Side-chain changes in a nanobody against a molybdopterin cofactor sulfurase domain protein

The target was a molybdopterin cofactor sulfurase domain containing protein from Gammaproteobacteria.

Target sequence: MSRFLSNIQAGRLEWIGLRPERQAPMRVVEQALAIADRGLQGDRRAVGSKGAARQITIISDEFIQSIAENLGREFISPDLLRRNLVVSGLKLNALHYQYIQIGDAVFQLTATCHPCSRMDSTLGEGGLAAMLGYGGMCANIIESGKIQCGDTVLYLPPGTYQDRQMILC

Starting nanobody, numbered sequentially along the chain: QVQLQESGGGLVQAGGSLRLSCAASGYEFSAYPTGWYRQAPGKEREFVAAISLGGGAVYADSVKGRFTISRDNAKNTVYLQMNSLKPEDTAVYYCAAGLIADWRQPTYWGQGTQVTVSS

Predicted complex (target, then binder):
Amino acid sequence: MSRFLSNIQAGRLEWIGLRPERQAPMRVVEQALAIADRGLQGDRRAVGSKGAARQITIISDEFIQSIAENLGREFISPDLLRRNLVVSGLKLNALHYQYIQIGDAVFQLTATCHPCSRMDSTLGEGGLAAMLGYGGMCANIIESGKIQCGDTVLYLPPGTYQDRQMILC
Amino acid sequence: QVQLQESGGGLVQAGGSLRLSCAASGYEFSAYPTGWYRQAPGKEREFVAAISLGGGAVYADSVKGRFTISRDNAKNTVYLQMNSLKPEDTAVYYCAAGLIADWRQPTYWGQGTQVTVSS
Repeated sequence: MSRFLSNIQAGRLEWIGLRPERQAPMRVVEQALAIADRGLQGDRRAVGSKGAARQITIISDEFIQSIAENLGREFISPDLLRRNLVVSGLKLNALHYQYIQIGDAVFQLTATCHPCSRMDSTLGEGGLAAMLGYGGMCANIIESGKIQCGDTVLYLPPGTYQDRQMILC
Repeated sequence: QVQLQESGGGLVQAGGSLRLSCAASGYEFSAYPTGWYRQAPGKEREFVAAISLGGGAVYADSVKGRFTISRDNAKNTVYLQMNSLKPEDTAVYYCAAGLIADWRQPTYWGQGTQVTVSS
């Protein structure tokens, strides 16, 4: 029996990017291993301390289109935004503190991901302003697993995946 | 190297239809948005349509309701279905990819395919 009442909110994973080193160009990949409490394998954040607050960053394709419109462009390359995942068909910012499943991995959306002040140099004049409110979401990886472009992005209703940090010894 | 190759152009009577194709190679096609532009003789190149990673489409006002952009990531191809063609649609049509590492870098362009609409 499916516990999910979110079939009307299913999205799709469109794009995966890794940041192998600070300031290096993003490495675009078709699939990645999400590692619980760390990040995407091959991303610079995955080799840091466990429990970091910003393990992975996710932006919607719809937000990228809005940023492009705000800048007067027809489109913007996703790798300029330095987010790990691009998803479509799901209103990520409505899912604060909620859980999503992509492929074999489970994520908790934890915070709005504010654009870096350097966006004017990356996107040109007005780039930071164009991204305000459209920076997507930060997330933690709750369950490890493989993710792949084309995967369905499923909202997991409340009570499906409780925060295990509430377990007391 | 990035290559964009347009095809499907030709001569068609007003009111007719054509489907343009743009075959992409040399990069991860599914990772970037793709668009169509056109240039009539003596005019500047103008935007026609663009499609995002998630399939969201944007159209110039002059073609809304008549043209449809679509993409097939398995074939690394973007299409432009052009219906109800008018003589003013006569132009060279160019495929463009949004492979922008710097906002100042030009979009990559195909060589173009001629569309001629006779009255």

All structures and outcomes described here were predicted computationally, and none was measured in an experiment.

1. The first candidate carried A31V in CDR1, where the alanine made a backbone hydrogen bond to target W15. Predicted affinity decreased sharply, and the starting design remained the current lead. The variant could not be placed reliably on the target. A branched side chain may have been too bulky for a position whose backbone lay so close to the target surface.

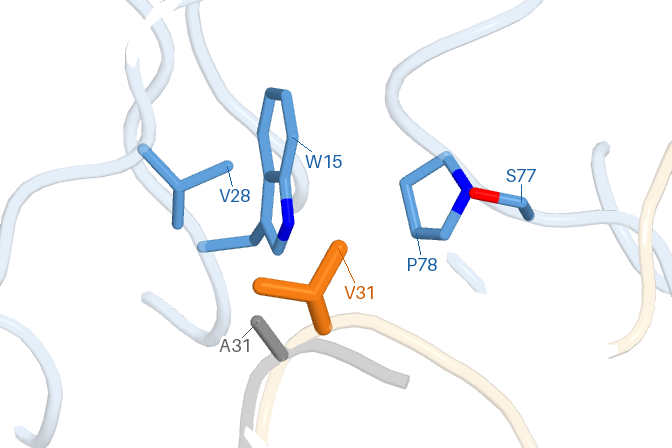
A31V overlaid on the earlier pose near target W15, V28, S77 and P78, with the old side chain in gray, the new one in orange and target residues in blue. The close-ups each come from a single predicted structure, whose polar contacts are dashed; the text follows the consensus of the predictions, so the two can differ.

2. In CDR2, L53Y replaced a leucine that rested against target W15 and P78. The result was a large decrease in predicted affinity, and the leucine was kept. No dependable binding geometry emerged, but a plausible reading is that this nonpolar patch accommodated leucine more easily than a longer, rigid ring ending in a hydroxyl.

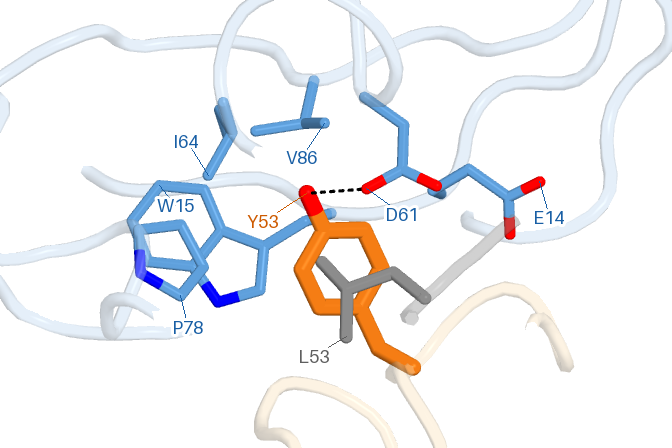
L53Y among target E14, W15, D61, I64, P78 and V86.

3. The mutation I100G removed a CDR3 side chain that lay against target L80. Predicted affinity increased, and this candidate became the current lead. G100 only grazed target S77, D79 and L80, so added packing did not explain the gain. Glycine may have relieved crowding or let the loop adopt a backbone shape that isoleucine disfavored.

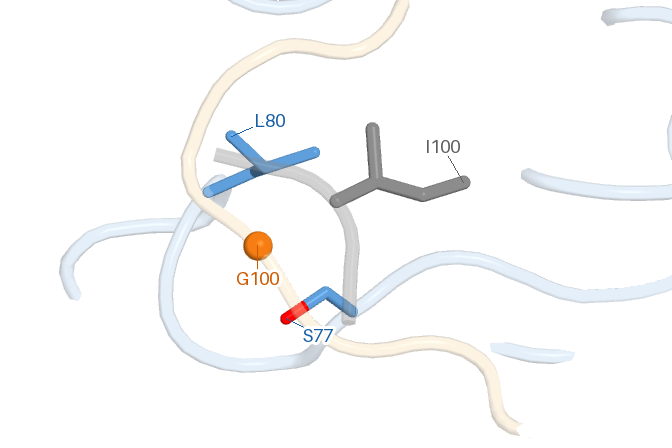
I100G beside target S77 and L80.

4. With G100 in place, W103Y exchanged the CDR3 tryptophan that contacted target R73, T122, L123 and G124. Predicted affinity fell steeply, so W103 stayed. The position of the variant on the target was uncertain. Although tyrosine is also aromatic, its single ring probably could not cover the surface spanned by the larger indole.

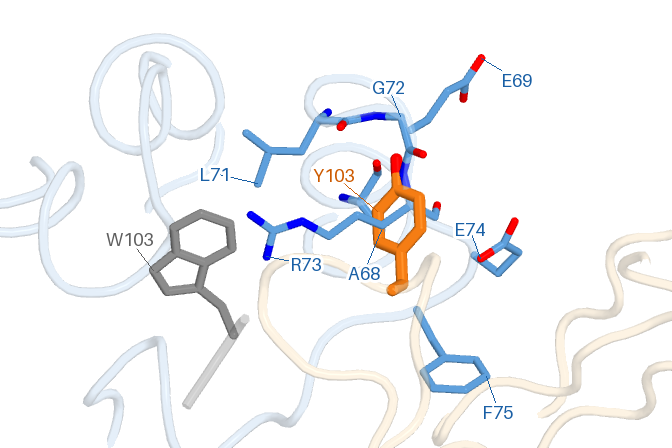
W103Y overlaid on the earlier pose, with target A68, E69 and L71 through F75.

5. The next candidate, S52G, altered a CDR2 serine that formed hydrogen bonds to target D61 and Q65 and also leaned on Q65. A marked decrease in predicted affinity followed, leaving the current lead unchanged. No convincing complex was obtained. The likely cost was the hydroxyl, which suits both a carboxylate and an amide partner, though greater loop flexibility could also have contributed.

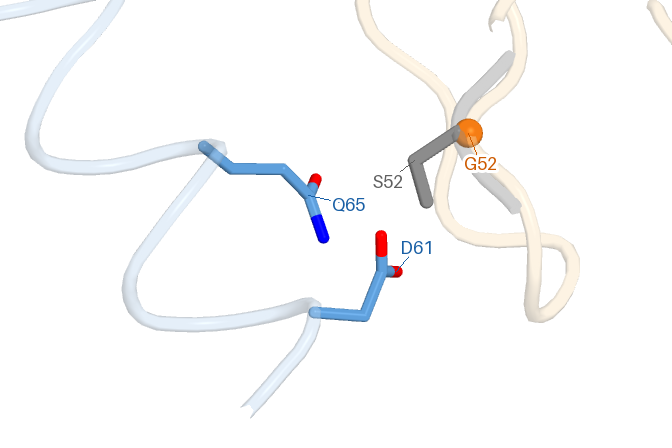
S52G overlaid on the earlier pose, next to target D61 and Q65.

6. G98K put a long, positively charged side chain on a CDR3 glycine that had only faint contact with target F75 and S77. This candidate was predicted to bind far more weakly and was set aside. Its contacts could not be assigned with confidence. There may have been no room for lysine, or the loop may have depended on the conformational freedom of glycine.

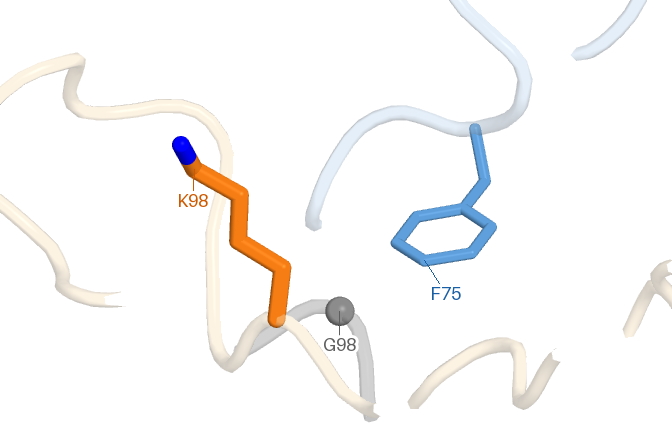
G98K overlaid on the earlier pose, near target F75.

7. G56I enlarged a CDR2 glycine that just reached target Q65. The mutation increased predicted affinity and joined G100 in the current lead. I56 packed against target D61, E62 and Q65, which lie together on a helix. These residues have polar ends but also methylene groups, and isoleucine probably gained by covering surface that glycine had left open.

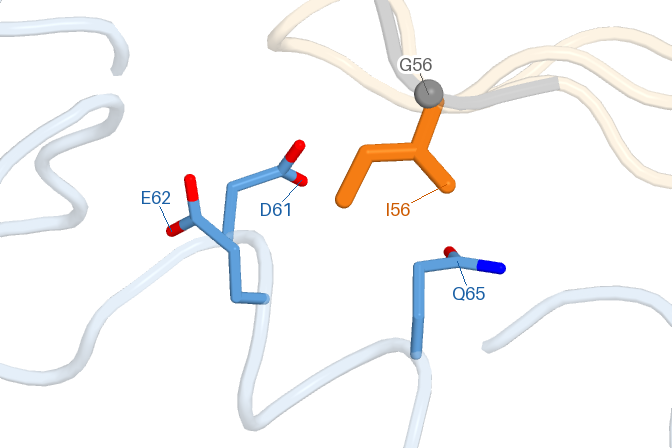
G56I with target D61, E62 and Q65.

8. In CDR1, P33I replaced the proline that sat against target F75. Predicted affinity decreased greatly, and the mutation was not carried forward. The variant had no well-defined placement. Since isoleucine is also nonpolar, hydrophobicity alone appeared insufficient, and the compact ring of proline or its restraint on the backbone may have mattered more.

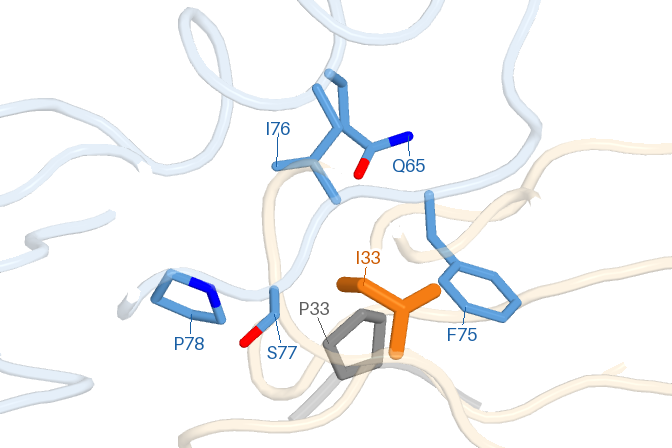
P33I overlaid on the earlier pose, with target Q65 and F75 through P78.

9. At the same position, P33G removed the ring that met target F75 and left no side chain. Here too the decrease in predicted affinity was large, and P33 was retained. Again, no reliable complex was modelled. With both a larger and a smaller residue disfavored, the simplest inference was that proline supplied a particular combination of shape and rigidity.

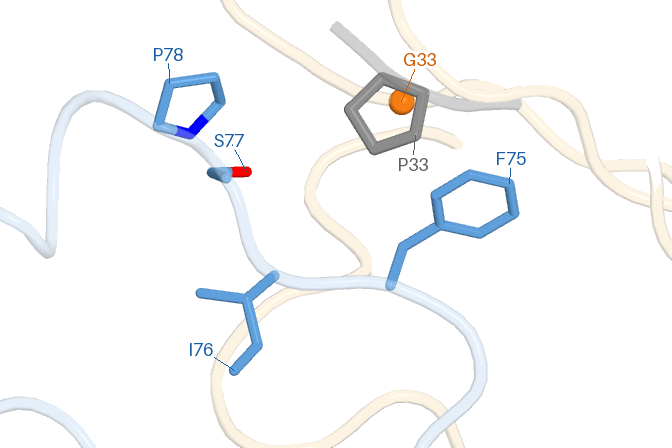
P33G beside target F75, I76, S77 and P78.

10. I56D substituted aspartate for the isoleucine lying along target D61, E62 and Q65. Predicted affinity dropped far below that of the current lead, which kept I56. The variant could not be positioned with any certainty. Aspartate offers less nonpolar surface and would have brought a negative charge close to two target carboxylates, making repulsion a likely contributor.

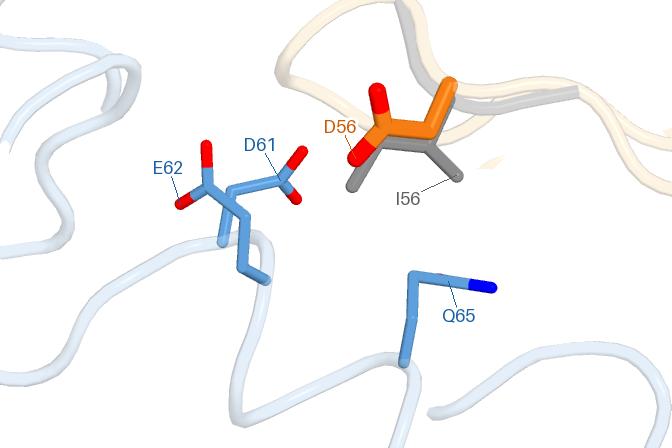
I56D overlaid on the earlier pose, with target D61, E62 and Q65.

11. S30H changed a CDR1 serine that, in the current lead, only brushed target E14 and E30. An increase in predicted affinity made this candidate the current lead, now carrying H30, I56 and G100. The histidine formed a hydrogen bond to target E30 and packed against both that residue and target C149. Elsewhere, binder P106 gained contact with target F75, while hydrogen bonds were lost from the binder A31 backbone to target W15 and from binder W103 to the target S121 backbone. The reach of the imidazole, which can both pack and hydrogen bond, probably helped outweigh those losses.

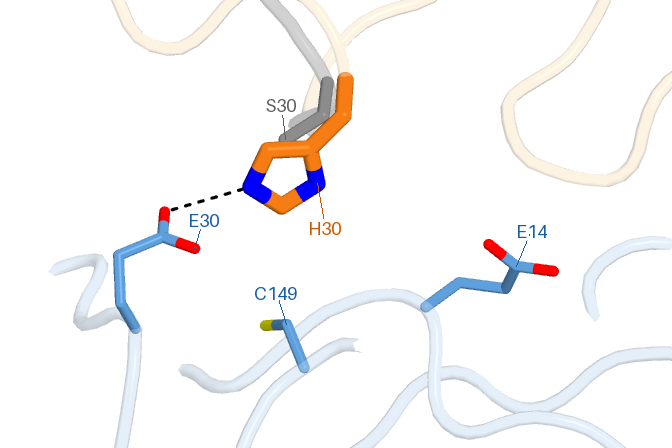
S30H near target E14, E30 and C149.

12. A50Y introduced an aromatic ring at a CDR2 alanine that had marginal contact with target E74 and F75. It decreased predicted affinity substantially and was not retained. Y50 nevertheless made a hydrogen bond to target Q65 and packed against target Q65 and F75. Backbone hydrogen bonds also appeared from binder A31 to target W15 and from binder G98 to target S77, and binder L53 reached target V86. Binder Y32, however, lost both its hydrogen bond and its packing with target D79. Accommodating the ring may have shifted the interface at a cost that the new contacts could not repay.

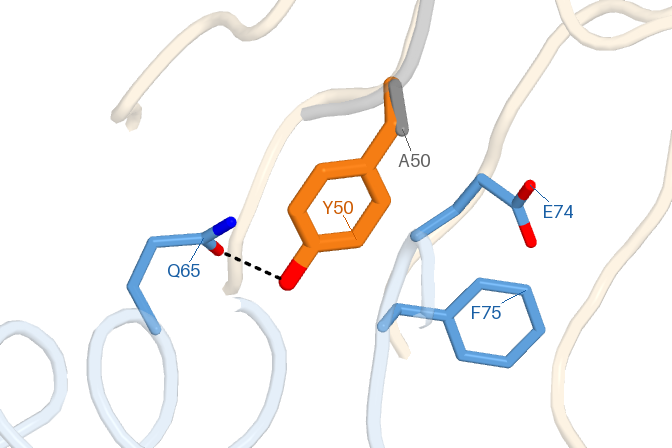
A50Y with target Q65, E74 and F75.

13. A50V gave the same alanine, at the edge of target E74 and F75, two additional methyl groups. Predicted affinity decreased, though less severely than with tyrosine, and A50 remained. V50 packed against target F75, a contact that did not itself explain the loss. Together, the two candidates suggested a tight space in which the penalty grew with side-chain size.

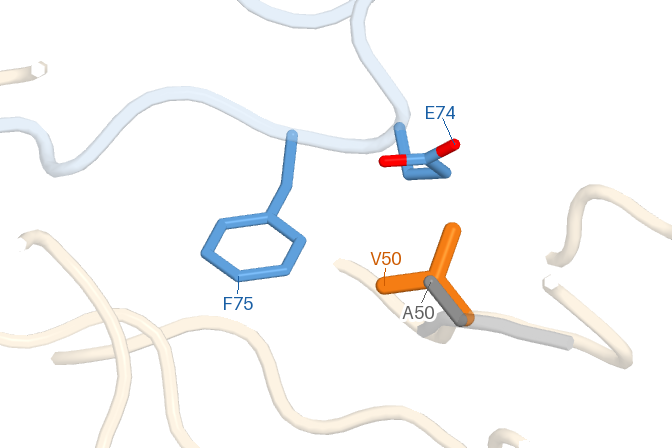
A50V beside target E74 and F75.

14. I56L exchanged the isoleucine contacting target D61, E62 and Q65 for its isomer. Predicted affinity was essentially unchanged, and the current lead kept isoleucine. L56 still lay against target E62 and Q65, although no longer against D61. Considered alongside glycine and aspartate, this suggested that an aliphatic side chain of this size mattered more than its branching pattern.

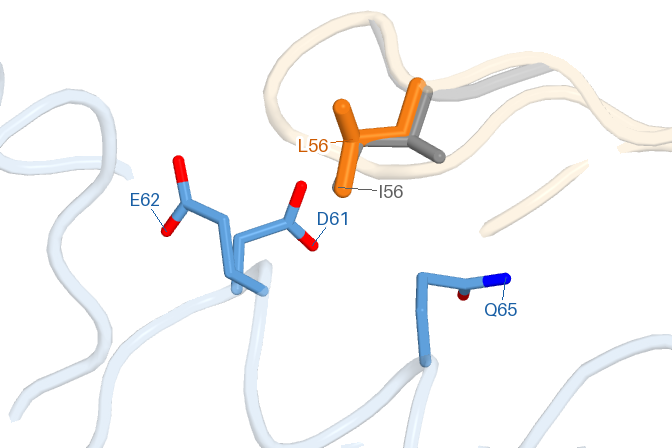
I56L with target D61, E62 and Q65.

15. E28Y replaced a CDR1 glutamate that rested against target E30, with the two negative charges close together. There was a large decrease in predicted affinity, so the glutamate stayed. Y28 packed against target E30 and C149, and binder V58 and L99 gained contacts with target E74 and F75, respectively. However, binder H30 lost its hydrogen bond to target E30, and binder Y32 lost its hydrogen bond and packing with target D79. The ring probably disturbed CDR1 enough to outweigh any relief of charge repulsion.

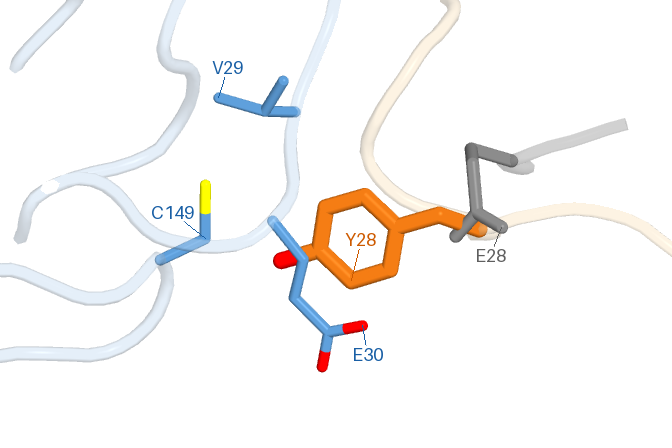
E28Y near target V29, E30 and C149.

The best design overall was candidate 11, which combined S30H, G56I and I100G. Its predicted affinity was far higher than that of the starting nanobody, and its interface was modelled with confidence.

Final sequence: QVQLQESGGGLVQAGGSLRLSCAASGYEFHAYPTGWYRQAPGKEREFVAAISLGGIAVYADSVKGRFTISRDNAKNTVYLQMNSLKPEDTAVYYCAAGLGADWRQPTYWGQGTQVTVSS

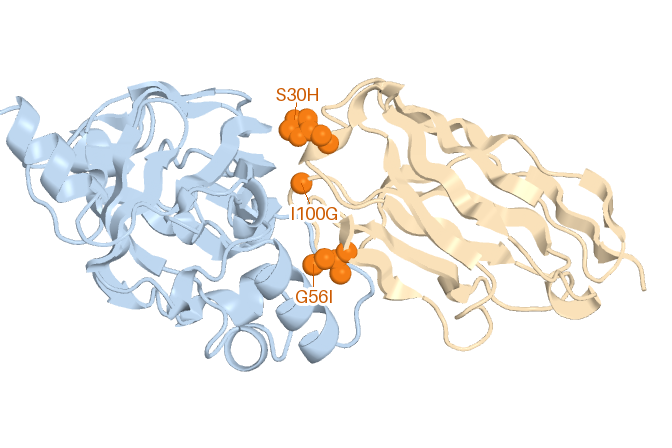
The whole final complex, with the target in pale blue, the binder in pale orange and the side chains that differ from the start as orange spheres.

In CDR1, the predictions favored histidine at binder position 30 to reach target E30 and C149, and proline at 33 against target F75. Binder Y32 was never mutated, but its contacts with target D79 disappeared in two candidates with much lower predicted affinity, suggesting that they were worth preserving. In CDR2, the preferred residues were serine at 52 to hydrogen bond with target D61, leucine at 53 against target W15 and P78, and isoleucine or leucine at 56 along the helix bearing target E62 and Q65. In CDR3, they were glycine at 100, whose backbone bonded to target S77 in the final model, and tryptophan at 103 across target R73 and T122 through G124. The contacts of binder Y37 and F47 with target E74, and of the binder G54 backbone with target D61, were present but untested.

The predictions disfavored added bulk at binder positions 31 and 50, lysine at 98, a negative charge at 56, and tyrosine at 28, 53 or 103. Overall, they favored filling open space with a suitable side chain while keeping apparently tight positions small, and they did not reward extra contacts that came at the expense of the polar interactions of binder H30 and Y32.